The target was human Brother of CDO, fibronectin type-III domain.

Target sequence (residues unprefixed): APDRPTISTASETSVYVTWIPRGNGGFPIQSFRVEYKKLKKVGDWILATSAIPPSRLSVEITGLEKGTSYKFRVRALNMLGESEPSAPSRPYVVSG

Starting antibody Fv (heavy chain H:, light chain L:, each numbered sequentially): VH: QVQLQQSGPRLVRPSQTLSLTCAISGDSITNAYAEWSWIRQSPSRGLEWLGRTDVYSRTSNEYAVSVKSRITVNPDTSRNQFTLQLNSVTPEDTALYYCARGLNDDDGNYFDYWGQGTLVTVSS VL: QSALTQPASVSGSPGQSITISCTGTSSDFGADNLVTWYQQHPDKAPKVLLYYDDKRASGVSSRFSGSKSGNTASLTISGLQAEDQADYHCSSLLPNNQDVFGGGTKLTVL

Co-folded model of the target and the binder:
Amino acid sequence: APDRPTISTASETSVYVTWIPRGNGGFPIQSFRVEYKKLKKVGDWILATSAIPPSRLSVEITGLEKGTSYKFRVRALNMLGESEPSAPSRPYVVSG
Amino acid sequence: QVQLQQSGPRLVRPSQTLSLTCAISGDSITNAYAEWSWIRQSPSRGLEWLGRTDVYSRTSNEYAVSVKSRITVNPDTSRNQFTLQLNSVTPEDTALYYCARGLNDDDGNYFDYWGQGTLVTVSS
Amino acid sequence: QSALTQPASVSGSPGQSITISCTGTSSDFGADNLVTWYQQHPDKAPKVLLYYDDKRASGVSSRFSGSKSGNTASLTISGLQAEDQADYHCSSLLPNNQDVFGGGTKLTVL
């Protein structure tokens, strides 16, 4: 699993998500996935972006609601499947 | 059962460094869902978060703006403990100091375990 | 002083309901910032009651409830009991990863 991601400002409806990968479990990392969750809502994590190349360690996640709190997490994928998710980011209010 | 046990001196002279230690049992300082903080309490300021370390994620420590020029939080993974170092203390640093585990998991984000507290007096 | 303002004291009689407010005083705190509430008995460390404005921590009585409207969060204690006499603190995580606490409210049960 990657380290807990860091969130920074992108726009009023988007954020940058940045992470540091960890060991690959014996096989090369093929891609990353980023998931998010609205806080205060009952529900599962939502896939935001997939098939992120292994050379990319950040991504802009768009389509978020202004003034809403989110957590983000990252998974690594290799030939055996997906890793356990990272620990979630700290709560982040999307504001711009 | 998670327990945080504090130790360190209770009297510090002005301009010296305040040093406290928090020993963790029942959990690992490398717990991926934990962030380890120091928080102090005084009658004039109430509860005041000072800083935290996130050992698992190897990200930079976060410090309160009011003390960031004087504070260091150091993890020691081999002893499963972390320390507070607050430089150049004044009587305004007199307070009851707590260490705390900040839980940040899929469900919540809050301080769920606290040490017993150490009252530190800064006076000449 | 504090970025979060609480009344210094509140009192109530057994069986009554009381409400403790927590109001943000800076532009960095708004309707969507999440608030956590802690209870602190004398000579004890704080203990979490609610997080994410209104979610009860494990083992916390349903007599404790929370709400938030605008930049003001509220903790409500219904069916007030003698053991509820304690200090109550709100807290929040601000945009620059700063944890902040309110000044605290002393609840007296008469």
């Amino acid at each position: 699993a990657p380290d807990r991601p860091t969130i920074s400002t992108a726009s009023e409806t988007s954020v940058y998500v940045t992470w540091i990968p960890r060991g690959n479990g014996g096989f090369p990392i093929q891609s990353f996935r980023v998931e998010y969750k609205k806080l205060k809502k009952v529900g599962d994590w939502i896939l935001a972006t997939s098939a992120i190349p292994p050379s990319r360690l950040s991504v802009e996640i768009t389509g978020l609601e202004k003034g809403t709190s989110y957590k983000f997490r990252v998974r690594a994928l290799n030939m055996l499947g997906e890793s356990e998710p990272s620990a979630p980011s700290r709560p982040y209010v999307v504001s711009g | 059962q998670v327990q945080l046990q504090q130790s360190g001196p209770r009297l510090v002279r002005p301009s010296q460094t305040l040093s406290l230690t928090c020993a963790i049992s029942g959990d690992s300082i490398t717990n991926a869902y934990a962030e380890w903080s120091w928080i102090r309490q005084s009658p004039s300021r109430g509860l005041e978060w000072l800083g935290r370390t996130d050992v698992y994620s190897r990200t930079s420590n976060e410090y309160a703006v009011s003390v960031k020029s004087r504070i260091t939080v150091n993890p020691d993974t081999s002893r499963n403990q972390f320390t507070l170092q607050l430089n150049s203390v004044t009587p305004e640093d007199t307070a009851l100091y707590y260490c705390a585990r900040g839980l940040n998991d899929d469900d919540g984000n809050y301080f769920d375990y606290w040490g017993q507290g150490t009252l530190v007096t800064v006076s000449s | 002083q504090s970025a979060l303002t609480q009344p210094a004291s509140v009192s109530g009689s057994p069986g009554q309901s009381i409400t403790i407010s927590c109001t943000g005083t800076s532009s960095d705190f708004g309707a969507d910032n999440l608030v956590t509430w802690y209870q602190q008995h004398p000579d004890k460390a704080p203990k979490v009651l609610l997080y994410y404005d209104d979610k009860r921590a494990s083992g916390v009585s349903s007599r404790f409830s929370g709400s938030k409207s605008g930049n003001t969060a509220s903790l409500t204690i219904s069916g007030l009991q003698a053991e509820d006499q304690a200090d109550y603190h709100c807290s929040s995580l601000l945009p620059n990863n700063q944890d902040v606490f309110g000044g605290g409210t002393k609840l007296t049960v008469l």

All structures and binding effects here were computed and would need experimental confirmation.

## Round 1

H:R52D + L:L34N changed an arginine lying against the like-charged R90 and a leucine touching L39, K40 and S69. The prediction was a large loss in affinity, so the starting design remained the template, the best so far. No reliable pose emerged to explain why.

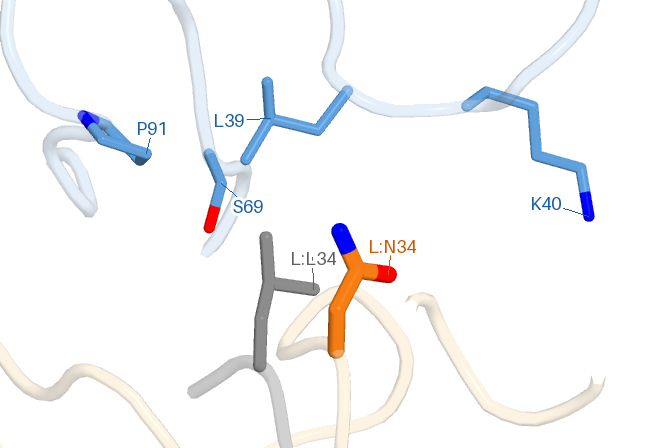
L:L34N near L39, K40 and S69, with the old side chain gray, the new orange and target residues blue. These views use one predicted model apiece and draw its polar contacts as dashes; a bond that most other predictions lack is treated as absent in the text.

## Round 2

H:R58N + H:G108E replaced D3's salt-bridge partner and a glycine with a backbone hydrogen bond to K71. This binder roughly matched the template in predicted binding and was not kept. H:N58 only grazed D3, while H:E108 retained the backbone bond, suggesting that the bridge was dispensable.

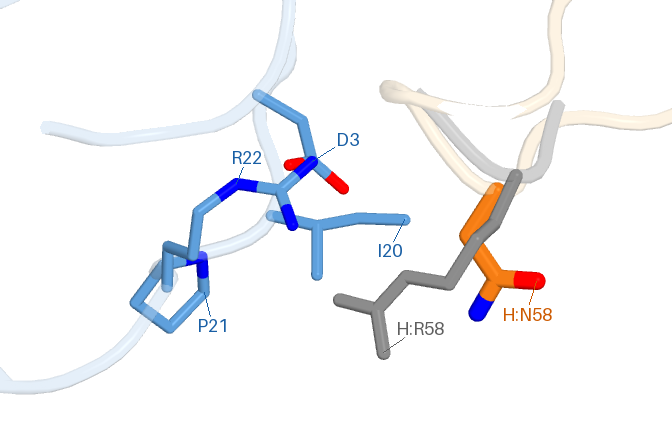
H:R58N near D3, I20 and R22.

## Round 3

H:Y33W + H:D54E + H:N104Y + L:D32T altered, respectively, packing on A87 and P88, a salt bridge to R4, hydrogen bonds around K71 and P88, and contacts with G67 and S69. The model indicated a much weaker interface, and the template stayed. The pose was unresolved, though three enlarged side chains may have caused crowding.

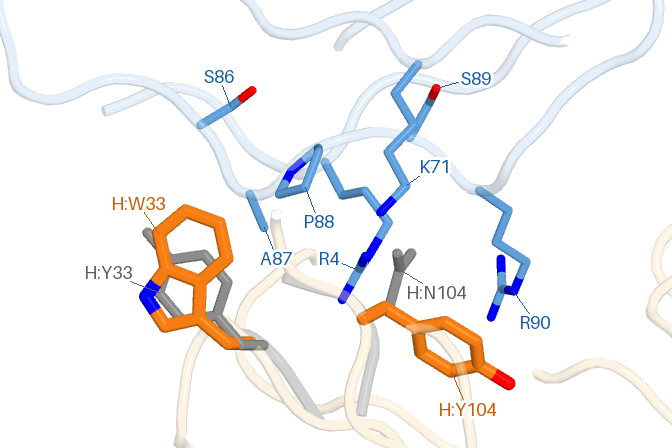
H:N104Y + H:Y33W near R4, K71, A87 and P88.

## Round 4

In H:A32K + H:G108R + L:D32N + L:K55Q, the first three positions had backbone hydrogen bonds to R4, K71 and S69, respectively; the fourth lacked steady contact. Relative to the template, predicted association strengthened, and all four edits were kept.

Those bonds survived. H:K32 also reached the P85 backbone and packed against S86 and A87, L:N32 bonded to the G67 backbone, and H:D107 paired with K37. These additions probably helped, but no edit was isolated.

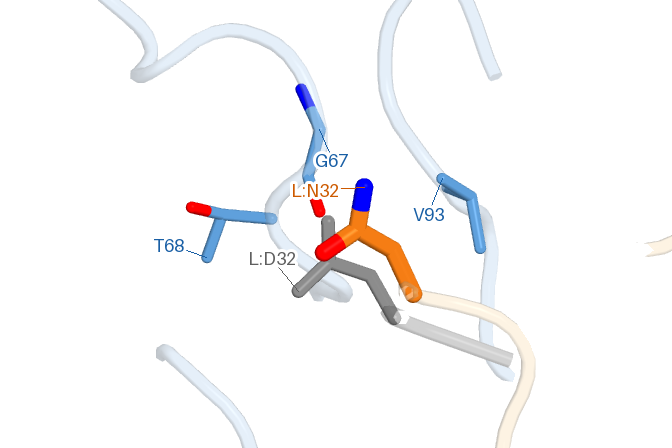
L:D32N near G67, T68 and V93.

## Round 5

H:N104G + L:Y52M removed two hydrogen-bond partners of K71; the asparagine also bonded to P88, and the tyrosine touched L39 and K40. In prediction, the mutant looked like a wash and was set aside. Both replacements only brushed the target, but a new backbone bond from H:D106 to K71 perhaps compensated.

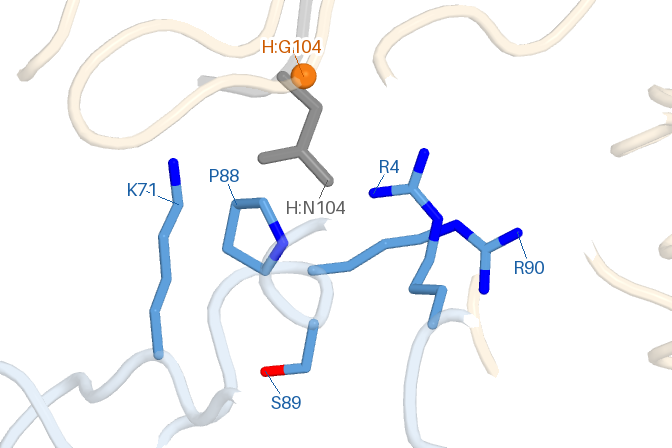
H:N104G near R4, K71 and P88.

## Round 6

H:S57T + H:N104D + H:D105K + H:N109P changed a serine touching D3 and R4, and three CDR-H3 residues bonded to K71. The modelled interface was far less stable, and the edits were dropped. H:D104 formed a salt bridge with K71, but H:K105 and H:P109 lost their bonds to it. One charge pair apparently could not replace that network.

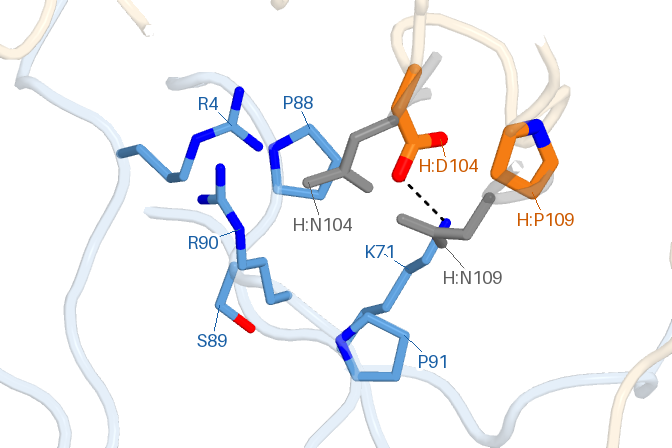
H:N104D + H:N109P near K71, P88 and P91.

## Round 7

L:P95R + L:N97G changed CDR-L3, where the proline had no steady contact and the asparagine grazed R90. The variant gained predicted affinity and became the template.

L:R95 lay against Y92 and hydrogen-bonded to the V93 backbone, while framework H:E62 paired with R90. Arginine's reach plausibly recruited unused surface, although glycine may have helped the loop adjust.

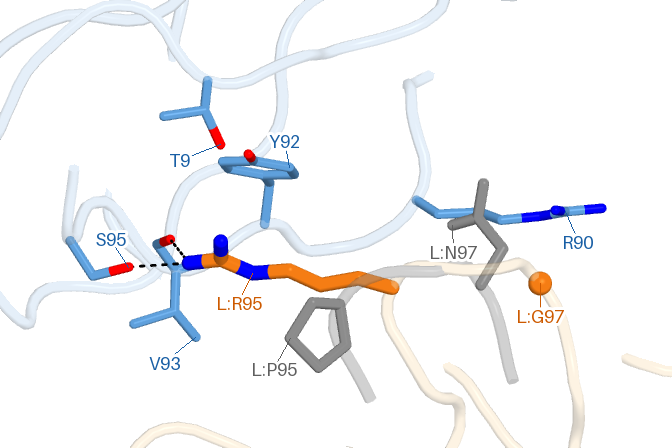
L:P95R + L:N97G near R90, Y92 and V93.

## Round 8

H:E35K + H:D105N replaced a glutamate bridging R4 and R90 and an aspartate with a backbone bond to K71. This binder fell far below the template in predicted binding and was discarded. No dependable pose was found; repulsion of lysine by the two arginines was a likely cause.

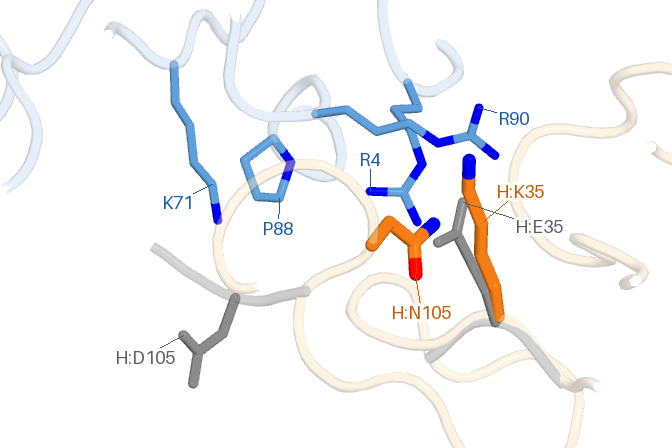
H:D105N + H:E35K laid onto the template's pose near R4, K71 and R90.

## Round 9

H:D107K + L:Y52T changed K37's salt-bridge partner and the tyrosine contacting L39, K40 and K71. The model indicated a weaker interface, so the template stood. H:K107 merely skimmed K37 and K71, and L:T52 touched only K40. Both charge reversal and shorter reach probably contributed.

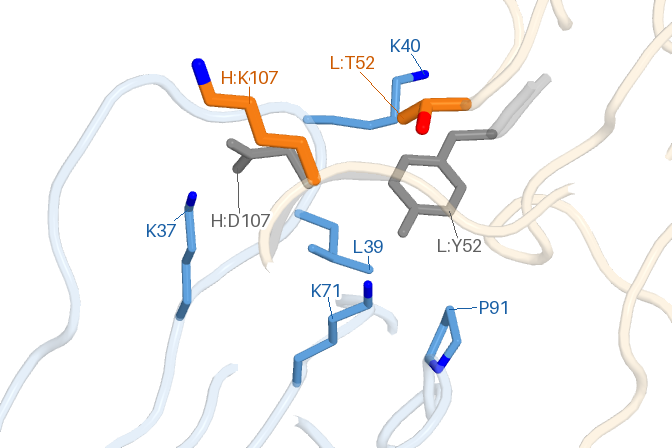
L:Y52T + H:D107K near K37, K40 and K71.

## Round 10

H:A34V + L:N33S altered an alanine grazing R4 and an asparagine without steady contact. Computed association strengthened relative to the template, and both edits were carried forward.

H:V34 made no lasting contact, and L:S33 only brushed V93. Elsewhere, L:N32 gained a hydrogen bond to S95, while H:K32 and H:S57 lost theirs to R4. These contacts did not clearly explain the gain.

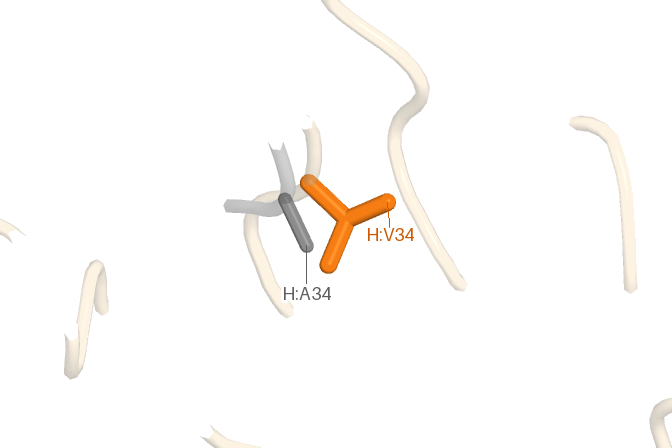
H:A34V, with no target residue close enough to draw.

## Round 11

H:K32F + H:Y56E replaced the lysine contacting P85 and A87 and a tyrosine with a backbone bond to R22. The mutant looked like a large step backward in predicted binding and was dropped. Without a credible pose the cause stayed uncertain, though phenylalanine's side chain cannot donate lysine's hydrogen bond.

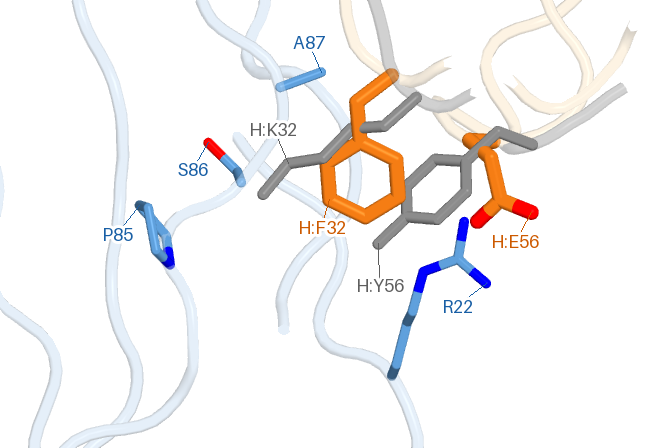
H:K32F + H:Y56E near R22, P85 and A87.

## Round 12

H:K32A + L:Q55K restored two starting residues, where lysine had touched P85 and A87, and glutamine K40. The computed interface was less stable, and the template stayed. H:A32 had only a backbone bond to R4, and L:K55 scarcely met K40. Lost reach and like-charge repulsion were both plausible causes.

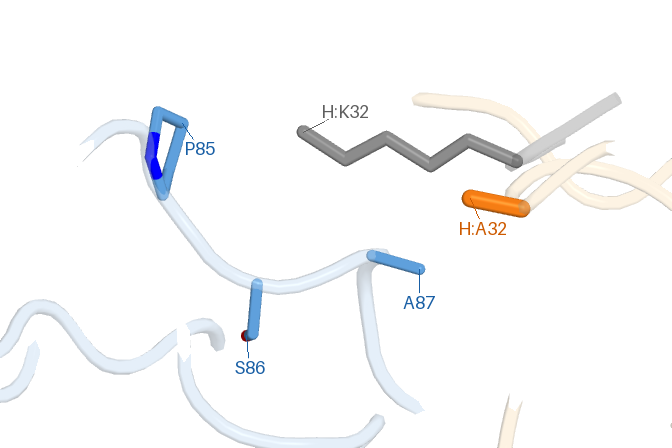
H:K32A near P85, S86 and A87.

## Round 13

H:N104W + L:Q55W replaced the asparagine bonded to K71 and P88 and the glutamine against K40. The variant lost predicted affinity and was not kept. L:W55 still touched K40, but H:W104 lay against R4 and R90, and H:E35 lost both salt bridges. The bulky ring probably disrupted that pairing.

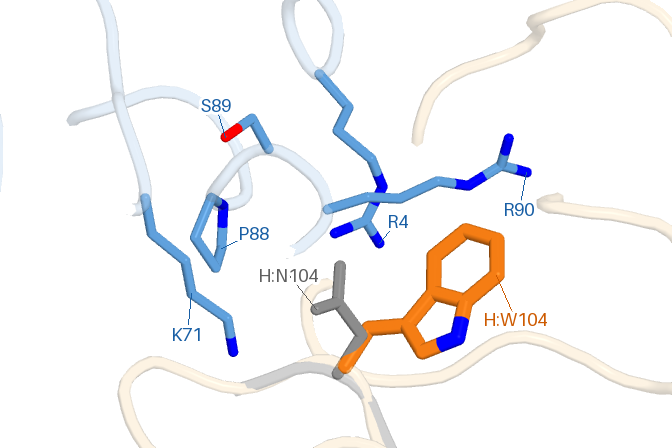
H:N104W near R4, K71 and R90.

## Round 14

L:L34T + L:Y52A shortened a leucine touching P91 and V93 and the tyrosine contacting L39, K40, K71 and P91. This binder was predicted to underperform the template badly and was discarded. L:T34 lost steady contact and L:A52 hardly reached K40, suggesting that this patch needed larger, hydrophobic side chains.

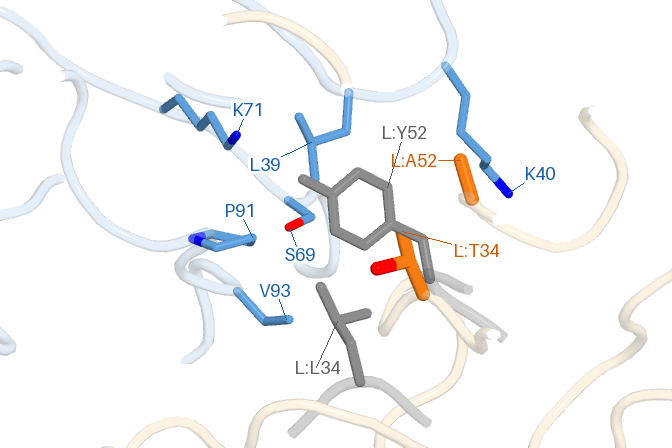
L:Y52A + L:L34T near L39, K40, P91 and V93.

## Round 15

H:R52Y + H:D106V changed the arginine near R90 and an aspartate hydrogen-bonded to W45. The model indicated a much weaker interface, and neither edit was kept. H:Y52 rested on R90 and H:V106 on W45, but the W45 hydrogen bond and the bridge from H:E62 to R90 disappeared. Packing seemingly substituted poorly for polar contacts.

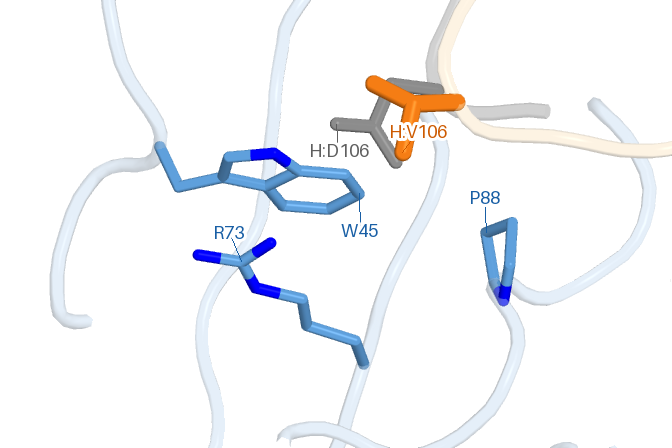
H:D106V near W45, R73 and P88.

## Round 16

L:S33N + L:Q55E changed the serine brushing V93 and the glutamine against K40. Predicted association weakened relative to the template, which was retained. L:N33 still grazed V93, but L:E55 lost K40 despite its complementary charge. Light-chain contacts with P91, V93 and S95 also slipped, perhaps because the loops shifted.

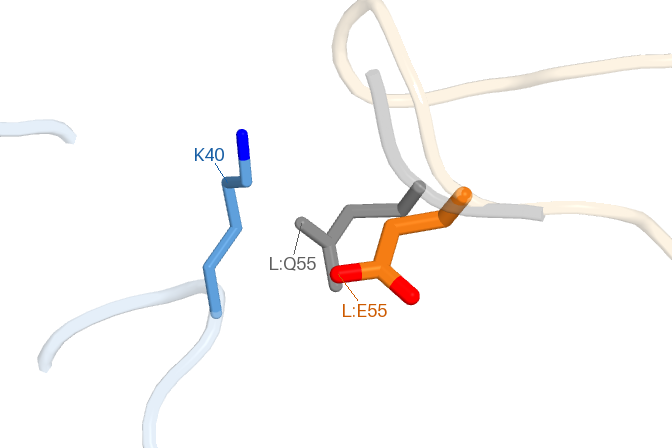
L:Q55E near K40.

## What the predictions favored

The best design came from round 10 and carried H:A32K + H:A34V + H:G108R + L:D32N + L:N33S + L:K55Q + L:P95R + L:N97G. Its predicted binding was far better than the starting design's, with moderate confidence in the interface.

Final sequence: VH: QVQLQQSGPRLVRPSQTLSLTCAISGDSITNKYVEWSWIRQSPSRGLEWLGRTDVYSRTSNEYAVSVKSRITVNPDTSRNQFTLQLNSVTPEDTALYYCARGLNDDDRNYFDYWGQGTLVTVSS VL: QSALTQPASVSGSPGQSITISCTGTSSDFGANSLVTWYQQHPDKAPKVLLYYDDQRASGVSSRFSGSKSGNTASLTISGLQAEDQADYHCSSLLRNGQDVFGGGTKLTVL

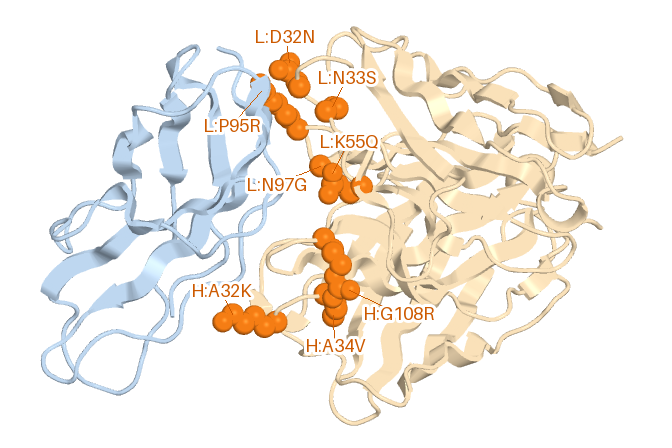
The final complex, with the target pale blue, the binder pale orange and changed side chains as orange spheres.

The predictions favored acidic side chains facing the target's basic ones: H:E35, H:D54 and H:E62 around R4 and R90, H:D107 at K37, and L:D53 and L:D54 at K40. They also favored CDR-H3 hydrogen bonds to K71 and W45, hydrophobic bulk at L:L34 and L:Y52, neutral L:Q55, and long hydrogen-bond donors, H:K32 and L:R95, reaching target backbone.

Changes to avoid included lysine at H:E35 or H:D107, aromatics at H:N104, small residues at L:Y52, and replacing H:R52, despite its like-charged neighbour. Because edits always came in groups, each single-position preference remained an inference.